# Reshaping a nanobody against a Mesorhizobium ATPase

Our target was a T2SS/T4P/T4SS family ATPase from an unclassified Mesorhizobium.

Target sequence, possibly a single domain: MSEIAINRPGELFIERLGAKEMEHVVKREVTPGWIRHISTGVASATNQVINEEKPVLSAALPSGERIQCILPPAAPEGGAISIRKQVIMDMSLAAYKDLGAFEDT

Starting nanobody, numbered sequentially along the chain: QVQLQESGGGLVQAGGSLRLSCAASGSTVEDAIMTWYRQAPGKQREWVATMLIDGTLKYASSVEGRFTLSRDNAKNTVYLQMNSLKPEDTAVYYCNLQRGGREYWGQGTQVTVSS

The predicted pose of the binder on its target:
Amino acid sequence: MSEIAINRPGELFIERLGAKEMEHVVKREVTPGWIRHISTGVASATNQVINEEKPVLSAALPSGERIQCILPPAAPEGGAISIRKQVIMDMSLAAYKDLGAFEDT
Amino acid sequence: QVQLQESGGGLVQAGGSLRLSCAASGSTVEDAIMTWYRQAPGKQREWVATMLIDGTLKYASSVEGRFTLSRDNAKNTVYLQMNSLKPEDTAVYYCNLQRGGREYWGQGTQVTVSS
């Protein structure tokens, strides 16, 4: 699995290595509020700000994935999140634990 | 040390065009979220356009169809092509780079659109 994408509330897309197409998964639990909570949690854990005036952020997870969070107005349907596999060092354990508290997986 | 240098601003008549550049050093634009913001005198800073890491482009509704964001990885530079300029586009335009939980700003370039 190389990417998880939430392009808008209510769904996920999963890209698997070698696949021609992304797998589409309906998830009603992925609400605009859920996306905002994850996004603000990532921002807090990395000493960044995400809001209507600064609607995008990027961070690295301790396990090496990169996360991008996008809120309105940049994501007018209510928010977007992308997680990609990368060879990246350097997310602090504290930031990782804060992300875990919000993402609960 | 990451540094961003904007250029390409200036005075232009309404209906005209400008291309802004943001040259980065100390970090790669290809691996970052690259965003343009603008701030007119006496107003809050406004999000204009973003290039996501995968190359996806997002535009504020006030500029969509008129502004085009692009990137030259060999020059480590992003561009904002601004067409059909209006007086309300007058502002200082700032380049922003976000990577790995860090955020960097340029000094800004002035764009003035006269009637």

Every structure and binding effect here was computed rather than measured, so any of them could be mistaken.

## 1. Asp31 to Glu, Leu52 to Ile, Asp54 to Pro

Let's begin with three substitutions in the binder: Asp31 to Glu in CDR1, and Leu52 to Ile and Asp54 to Pro in CDR2. Together they were predicted to hurt binding badly.

In the parent sequence, Leu52 rested against the target's Ile70, Asp54 grazed its Arg84, and Asp31 had no lasting partner. The variant could not be placed reliably on the target. Proline restricts the backbone and may have distorted CDR2, but we couldn't single out a culprit, and the parent stayed.

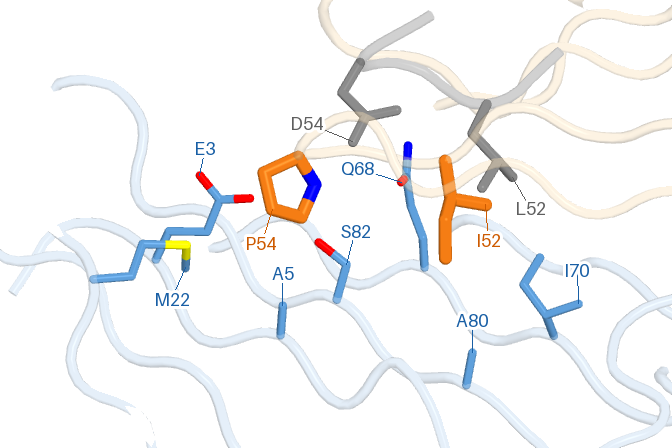
Leu52 to Ile and Asp54 to Pro near target Ala5, Ile70 and Ser82, with old side chains gray, new ones orange and target residues blue. The close-ups each come from a single predicted structure, whose polar contacts are dashed; some don't hold up in repeat predictions, and the text doesn't count them.

## 2. Asp54 to Leu

Next came the binder's Asp54 to Leu, on its own. Under this substitution, predicted affinity moved downward.

We had traded a small acid at the fringe of the target's Arg84 for a hydrocarbon side chain. Perhaps a weak electrostatic attraction was lost, but without a dependable model of the complex, that remained a guess. We kept Asp54.

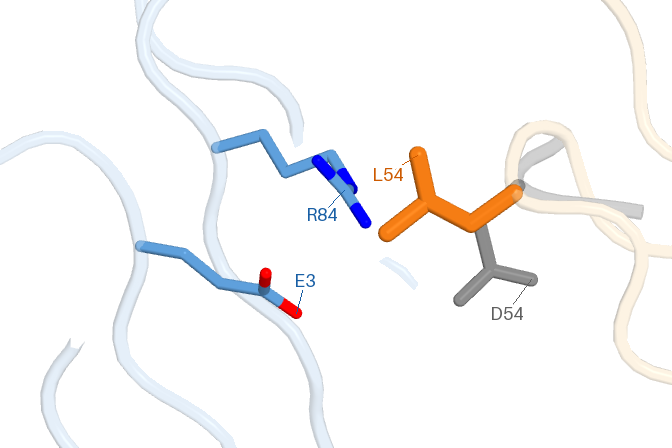
Asp54 to Leu, with the variant laid onto the earlier design's pose beside target Glu3 and Arg84.

## 3. Asp31 to Leu

With Asp31 to Leu in CDR1, the binder matched the parent sequence in predicted binding.

Neither residue held on to anything in the target, which probably explains why removing a charge mattered so little at this stage. The substitution was not carried forward.

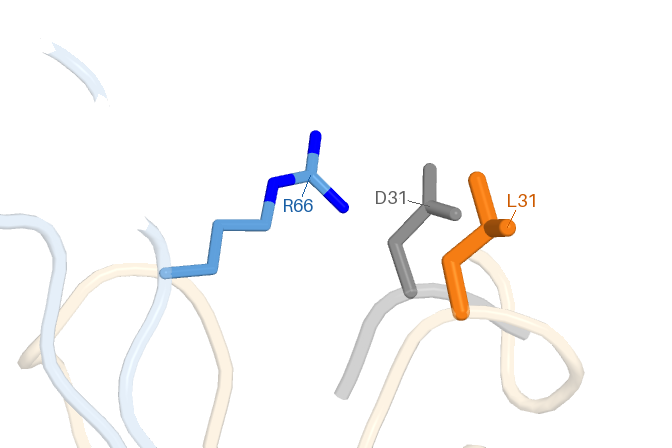
Asp31 to Leu, shown with target Arg66.

## 4. Leu52 to Val

When Leu52 to Val was modeled in CDR2, the stability of the complex was essentially unaffected.

Leucine had leaned on the target's Ile70, while the shorter valine only brushed Ile70 and Gln68. So that hydrophobic contact apparently contributed little, and the position had room for a smaller residue. Leu52 stayed in the parent.

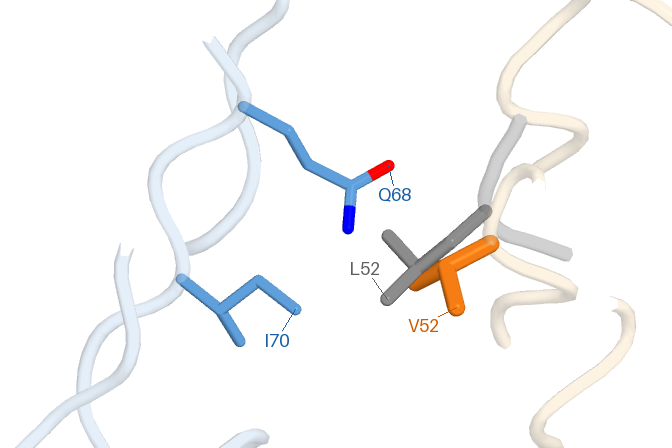
Leu52 to Val beside target Gln68 and Ile70.

## 5. Asp31 to Glu, Asp54 to Ile, Gln98 to Leu

This round touched all three binder loops, with Asp31 to Glu, Asp54 to Ile and, in CDR3, Gln98 to Leu. The variant lost a great deal of predicted affinity.

Gln98 had lain against the target's Val56 and hydrogen-bonded to its backbone, a bond that a leucine side chain cannot make. That was one plausible cost, and losing the acid at position 54 was another. No trustworthy pose emerged to help us distinguish them, and all three substitutions were dropped.

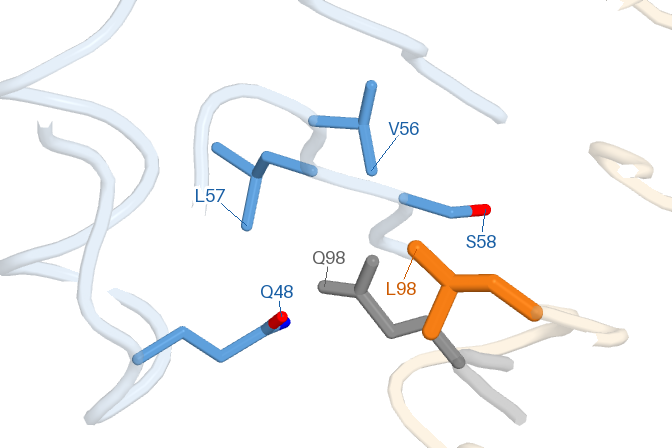
Gln98 to Leu near target Gln48, Val56, Leu57 and Ser58.

## 6. Ile33 to Leu

Now consider a subtle change in CDR1, Ile33 to Leu. It was predicted to help binding.

Isoleucine already sat against the target's Val56, Ser58 and Gln68. Leucine kept those neighbors and reached Leu57 as well. The two side chains are isomers, but leucine branches one carbon farther from the backbone, which probably let it settle better against these strands. This variant became the parent sequence.

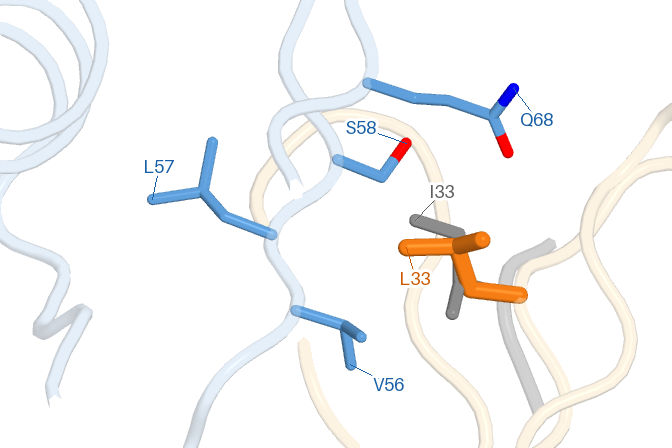
Ile33 to Leu against target Val56, Leu57, Ser58 and Gln68.

## 7. Thr50 to Asn, Ile53 to Thr, Gly100 to Leu

We then had Thr50 to Asn and Ile53 to Thr in CDR2, with Gly100 to Leu in CDR3. Under these substitutions, computed affinity fell steeply.

The binder's Thr50 had touched the target's Val56, Ile53 had nestled against Gln68 and made a backbone hydrogen bond to it, and Gly100 had skimmed Ser58. The variant found no convincing position on the target. Making both CDR2 residues more polar may have weakened their packing, though the added bulk in CDR3 could also have contributed. None was kept.

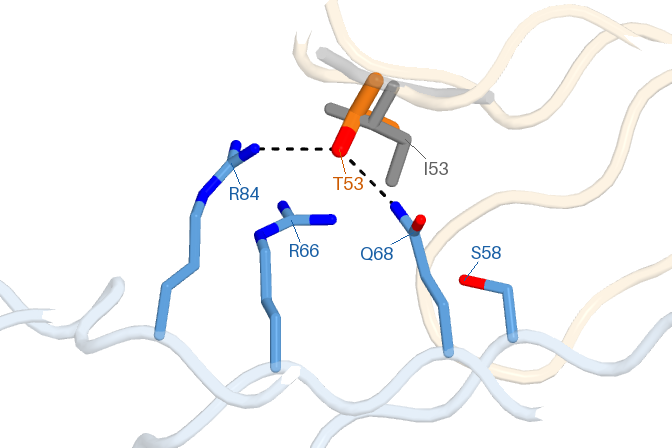
Ile53 to Thr among target Ser58, Arg66, Gln68 and Arg84.

## 8. Asp54 to Leu

Here Asp54 to Leu returned, now in a binder carrying Leu33. With it in place, the design was predicted to underperform the parent sequence by a wide margin.

Notice that the contacts looked encouraging. Asp54 had no persistent partner, whereas leucine lay against the target's Glu3, Ala5 and Ser82. The binder's Asp31 also gained a salt bridge to target Arg84, and its Thr50 and Leu52 reached Ile70 and Ser82, respectively. Framework Tyr37 lost touch with target Lys54, but that hardly explained so large a drop. More contact did not guarantee a better prediction, and Asp54 remained.

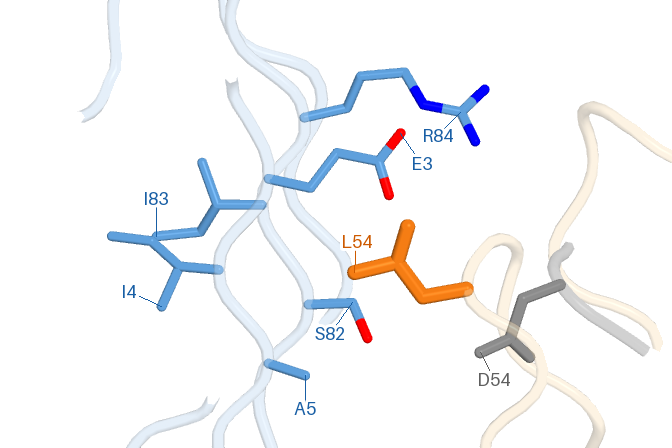
Asp54 to Leu near target Glu3, Ala5, Ser82 and Arg84.

## 9. Glu30 to Asp, Tyr59 to Met

When Glu30 to Asp in CDR1 and Tyr59 to Met in CDR2 were modeled together, the complex was stabilized.

Neither position engaged the target consistently, before or after. Elsewhere, the binder's Asp31 formed a salt bridge with target Arg66, while Ile53 lost its backbone hydrogen bond to target Gln68. The effect may have been indirect, with a shorter side chain at position 30 helping to orient its neighbor, but the substitutions were never separated. Both entered the parent sequence.

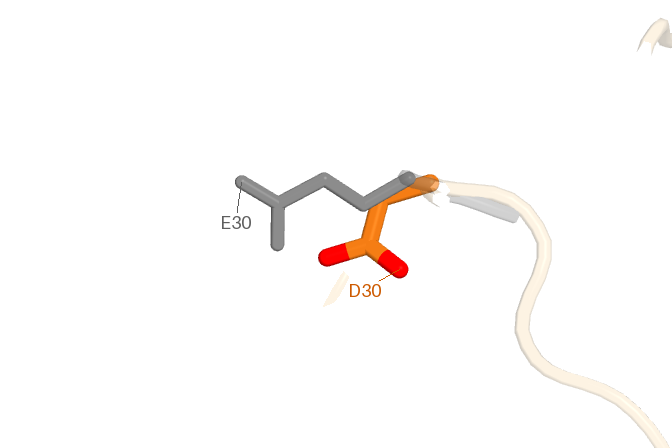
Glu30 to Asp, with no target residue close enough to be drawn.

## 10. Ile53 to Met, Asp54 to Leu, Gly101 to Ala

This round combined Ile53 to Met and Asp54 to Leu in CDR2 with Gly101 to Ala in CDR3. The variant gained predicted affinity.

Ile53 had touched only the target's Gln68. The longer, flexible methionine spread across Arg66, Gln68, Ser82, Ile83 and Arg84, and the backbone hydrogen bond to Gln68 returned. Leu54 again covered target Glu3, Ala5 and Ser82, which aspartate had left alone. Ala101 gave up glycine's backbone bond to target Ser58 and made only glancing contacts. Meanwhile, binder Leu52 reached target Ser82, while Leu33 and Tyr37 slipped away from target Leu57 and Lys54.

So a substitution that had twice been unfavorable alone was part of a favorable set. Perhaps Met53 seated the loop in a way that suited Leu54, although we couldn't apportion the credit. All three were carried forward.

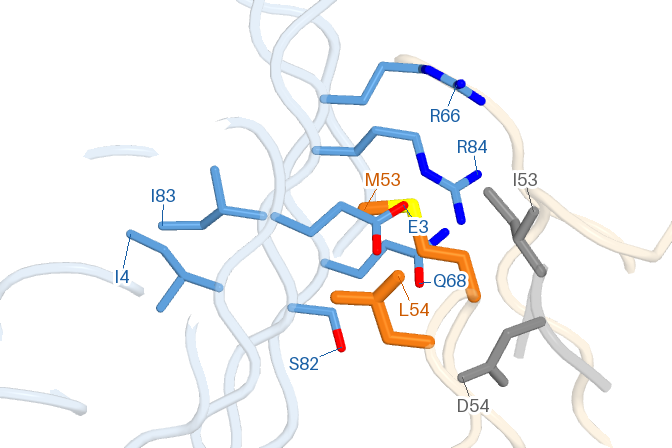
Ile53 to Met and Asp54 to Leu near target Glu3, Arg66, Gln68, Ser82 and Arg84.

## 11. Met59 to Trp

The binder's Met59 to Trp substitution was predicted to be neutral for binding.

Methionine had by now come just within reach of the target's Ala74, and tryptophan did no more. A large ring presumably offered little where there was so little surface to cover. We kept Met59.

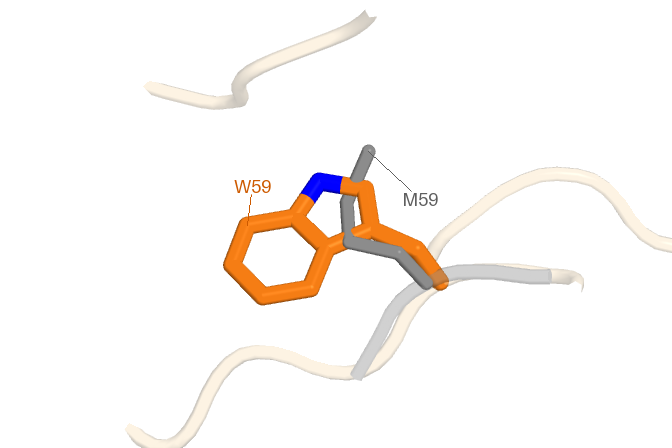
Met59 to Trp, with no target residue near enough to appear.

## 12. Thr56 to Ile, Gly100 to Leu

Under Thr56 to Ile in CDR2 and Gly100 to Leu in CDR3, predicted affinity did not move appreciably.

Thr56 had hydrogen-bonded to the target's Asn7. Isoleucine, lacking a hydroxyl, simply rested against Asn7 and Ala5. Leu100 retained glycine's backbone bond to target Ser58, lost the one to Ala59, and leaned on Arg66. The binder's Leu52 also gained contact with target Gln68 and Ile70. Added packing may have roughly repaid the lost hydrogen bonds, and the parent was unchanged.

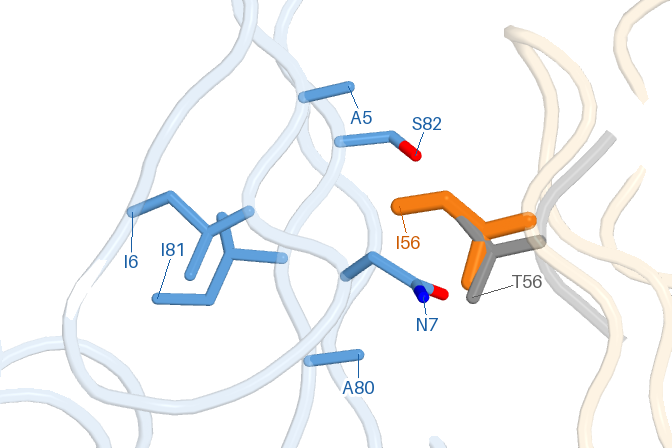
Thr56 to Ile near target Ala5, Asn7, Ala80 and Ser82.

## 13. Leu33 to Tyr

Back in CDR1, with Leu33 to Tyr in place, the binder fell far short of the parent sequence in predicted binding.

Leucine had fitted against the target's Val56, Ser58 and Gln68, but with tyrosine no reliable complex was obtained. A site that accommodated isoleucine and preferred leucine was probably too tight for a rigid ring with a polar tip. Leu33 stayed.

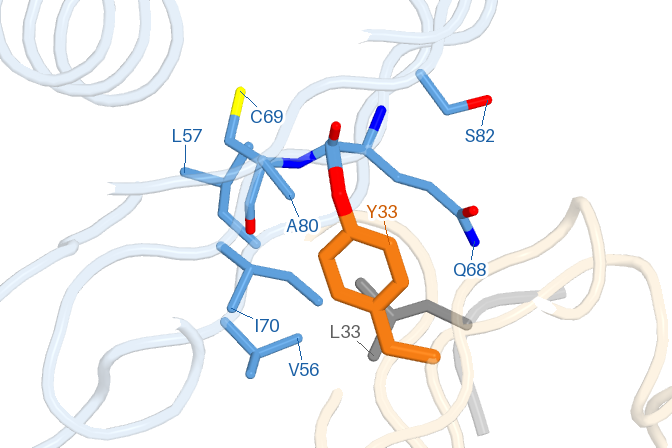
Leu33 to Tyr among target Val56, Leu57, Gln68 and Ile70.

## 14. Leu52 to Thr

When Leu52 to Thr was modeled in CDR2, the complex became more stable.

In this parent, leucine touched the target's Ser82. Threonine contacted both Ile70 and Ser82 and added a hydrogen bond to Ser82. Nearby, target Arg84 gained backbone hydrogen bonds with binder Asp30 and Met53, plus a salt bridge with Asp31, while framework Trp47 lost contact with target Ile70.

Recall that valine, which has much the same shape, had been neutral here. That suggested the hydroxyl mattered, although valine was tried in an earlier parent. Thr52 was adopted.

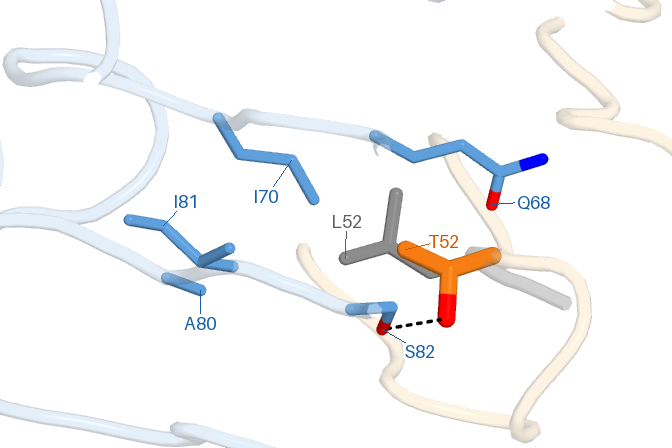
Leu52 to Thr beside target Gln68, Ile70 and Ser82.

## 15. Leu54 to Asp, Arg102 to Asn

Next, Leu54 to Asp restored the original CDR2 residue, alongside Arg102 to Asn in CDR3. This variant lost predicted affinity.

Aspartate abandoned the target's Glu3, Ala5 and Ser82 and merely skirted Arg84. Binder Asp30 and Asp31 lost their bonds to Arg84, and renewed contacts from Leu33, Tyr37 and Trp47 apparently did not compensate. Position 102 had no regular partner in either form. This suggested that Leu54 had become useful in the remodeled loop, though an indirect role for Arg102 remained possible. The parent was retained.

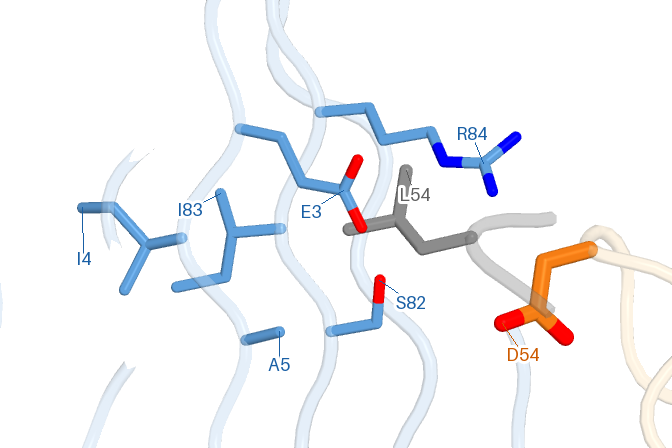
Leu54 to Asp near target Glu3, Ala5, Ser82 and Arg84.

## 16. Gly100 to Phe, Arg102 to Lys

Both substitutions here lay in CDR3, Gly100 to Phe and Arg102 to Lys. The pair was predicted to hurt binding.

Phenylalanine lay against the target's Arg66 but lost glycine's backbone bonds to Ser58 and Ala59. Lys102, like arginine, stayed clear of the target. Binder Ala101 and Asp31 picked up backbone bonds to target Ser58 and Gln68, respectively, yet Asp30 and Asp31 let go of Arg84, and Asp31 lost its backbone bond to Arg66. The ring may have disturbed this polar network, though its effect was not isolated. Neither substitution was kept.

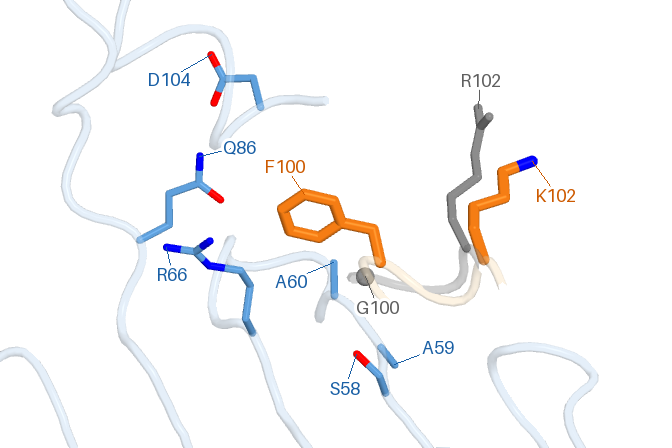
Gly100 to Phe and Arg102 to Lys, shown with target Ser58, Ala59, Ala60 and Arg66.

## What the predictions favor

The best design came from round 14. It carried Asp30, Leu33, Thr52, Met53, Leu54, Met59 and Ala101, and was predicted to bind far better than the starting nanobody, with a confidently modeled interface.

Final sequence: QVQLQESGGGLVQAGGSLRLSCAASGSTVDDALMTWYRQAPGKQREWVATMTMLGTLKMASSVEGRFTLSRDNAKNTVYLQMNSLKPEDTAVYYCNLQRGAREYWGQGTQVTVSS

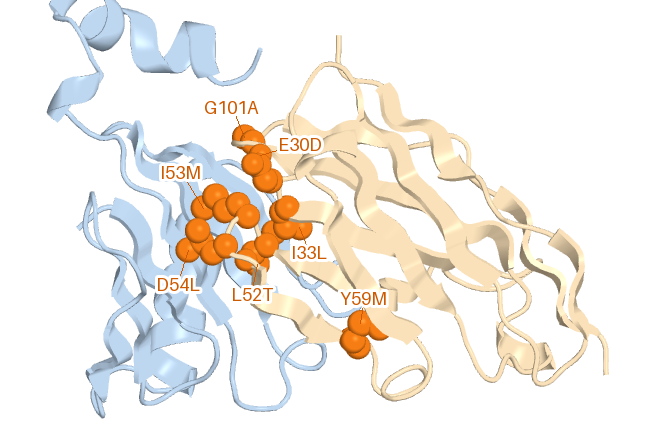
The whole final complex, with the target pale blue, the binder pale orange and side chains that differ from the start as orange spheres.

So what did this target want? At the center, the predictions favored shapes that fitted its strands: leucine at binder position 33 against Val56 and Gln68, and a small hydroxyl-bearing residue at 52 between Ile70 and Ser82. They favored flexible methionine at 53, spanning the target's Arg66, Gln68 and Ser82 to Arg84. Hydrophobic leucine at 54, over target Glu3 and Ala5, was favored only in designs that also had Met53 and Ala101.

Polar contacts surrounded this core. The binder's acidic Asp31 paired with target Arg66 and Arg84, and Asp30 made a backbone bond to Arg84. Binder Thr56 bonded to target Asn7, and Gly100 to Ser58 and Ala59. Binder Lys58 and Glu103, never varied, formed salt bridges with target Glu77 and Lys54, while Trp47 and Thr50 supplied further packing.

The predictions argued against tyrosine at binder position 33 and, less directly, against phenylalanine at 100 or a return to aspartate at 54 once CDR2 had been reshaped. Extra bulk at 59 offered nothing. Above all, they favored judging each side chain together with its neighbors, because the same substitution could fare very differently as the loop around it changed.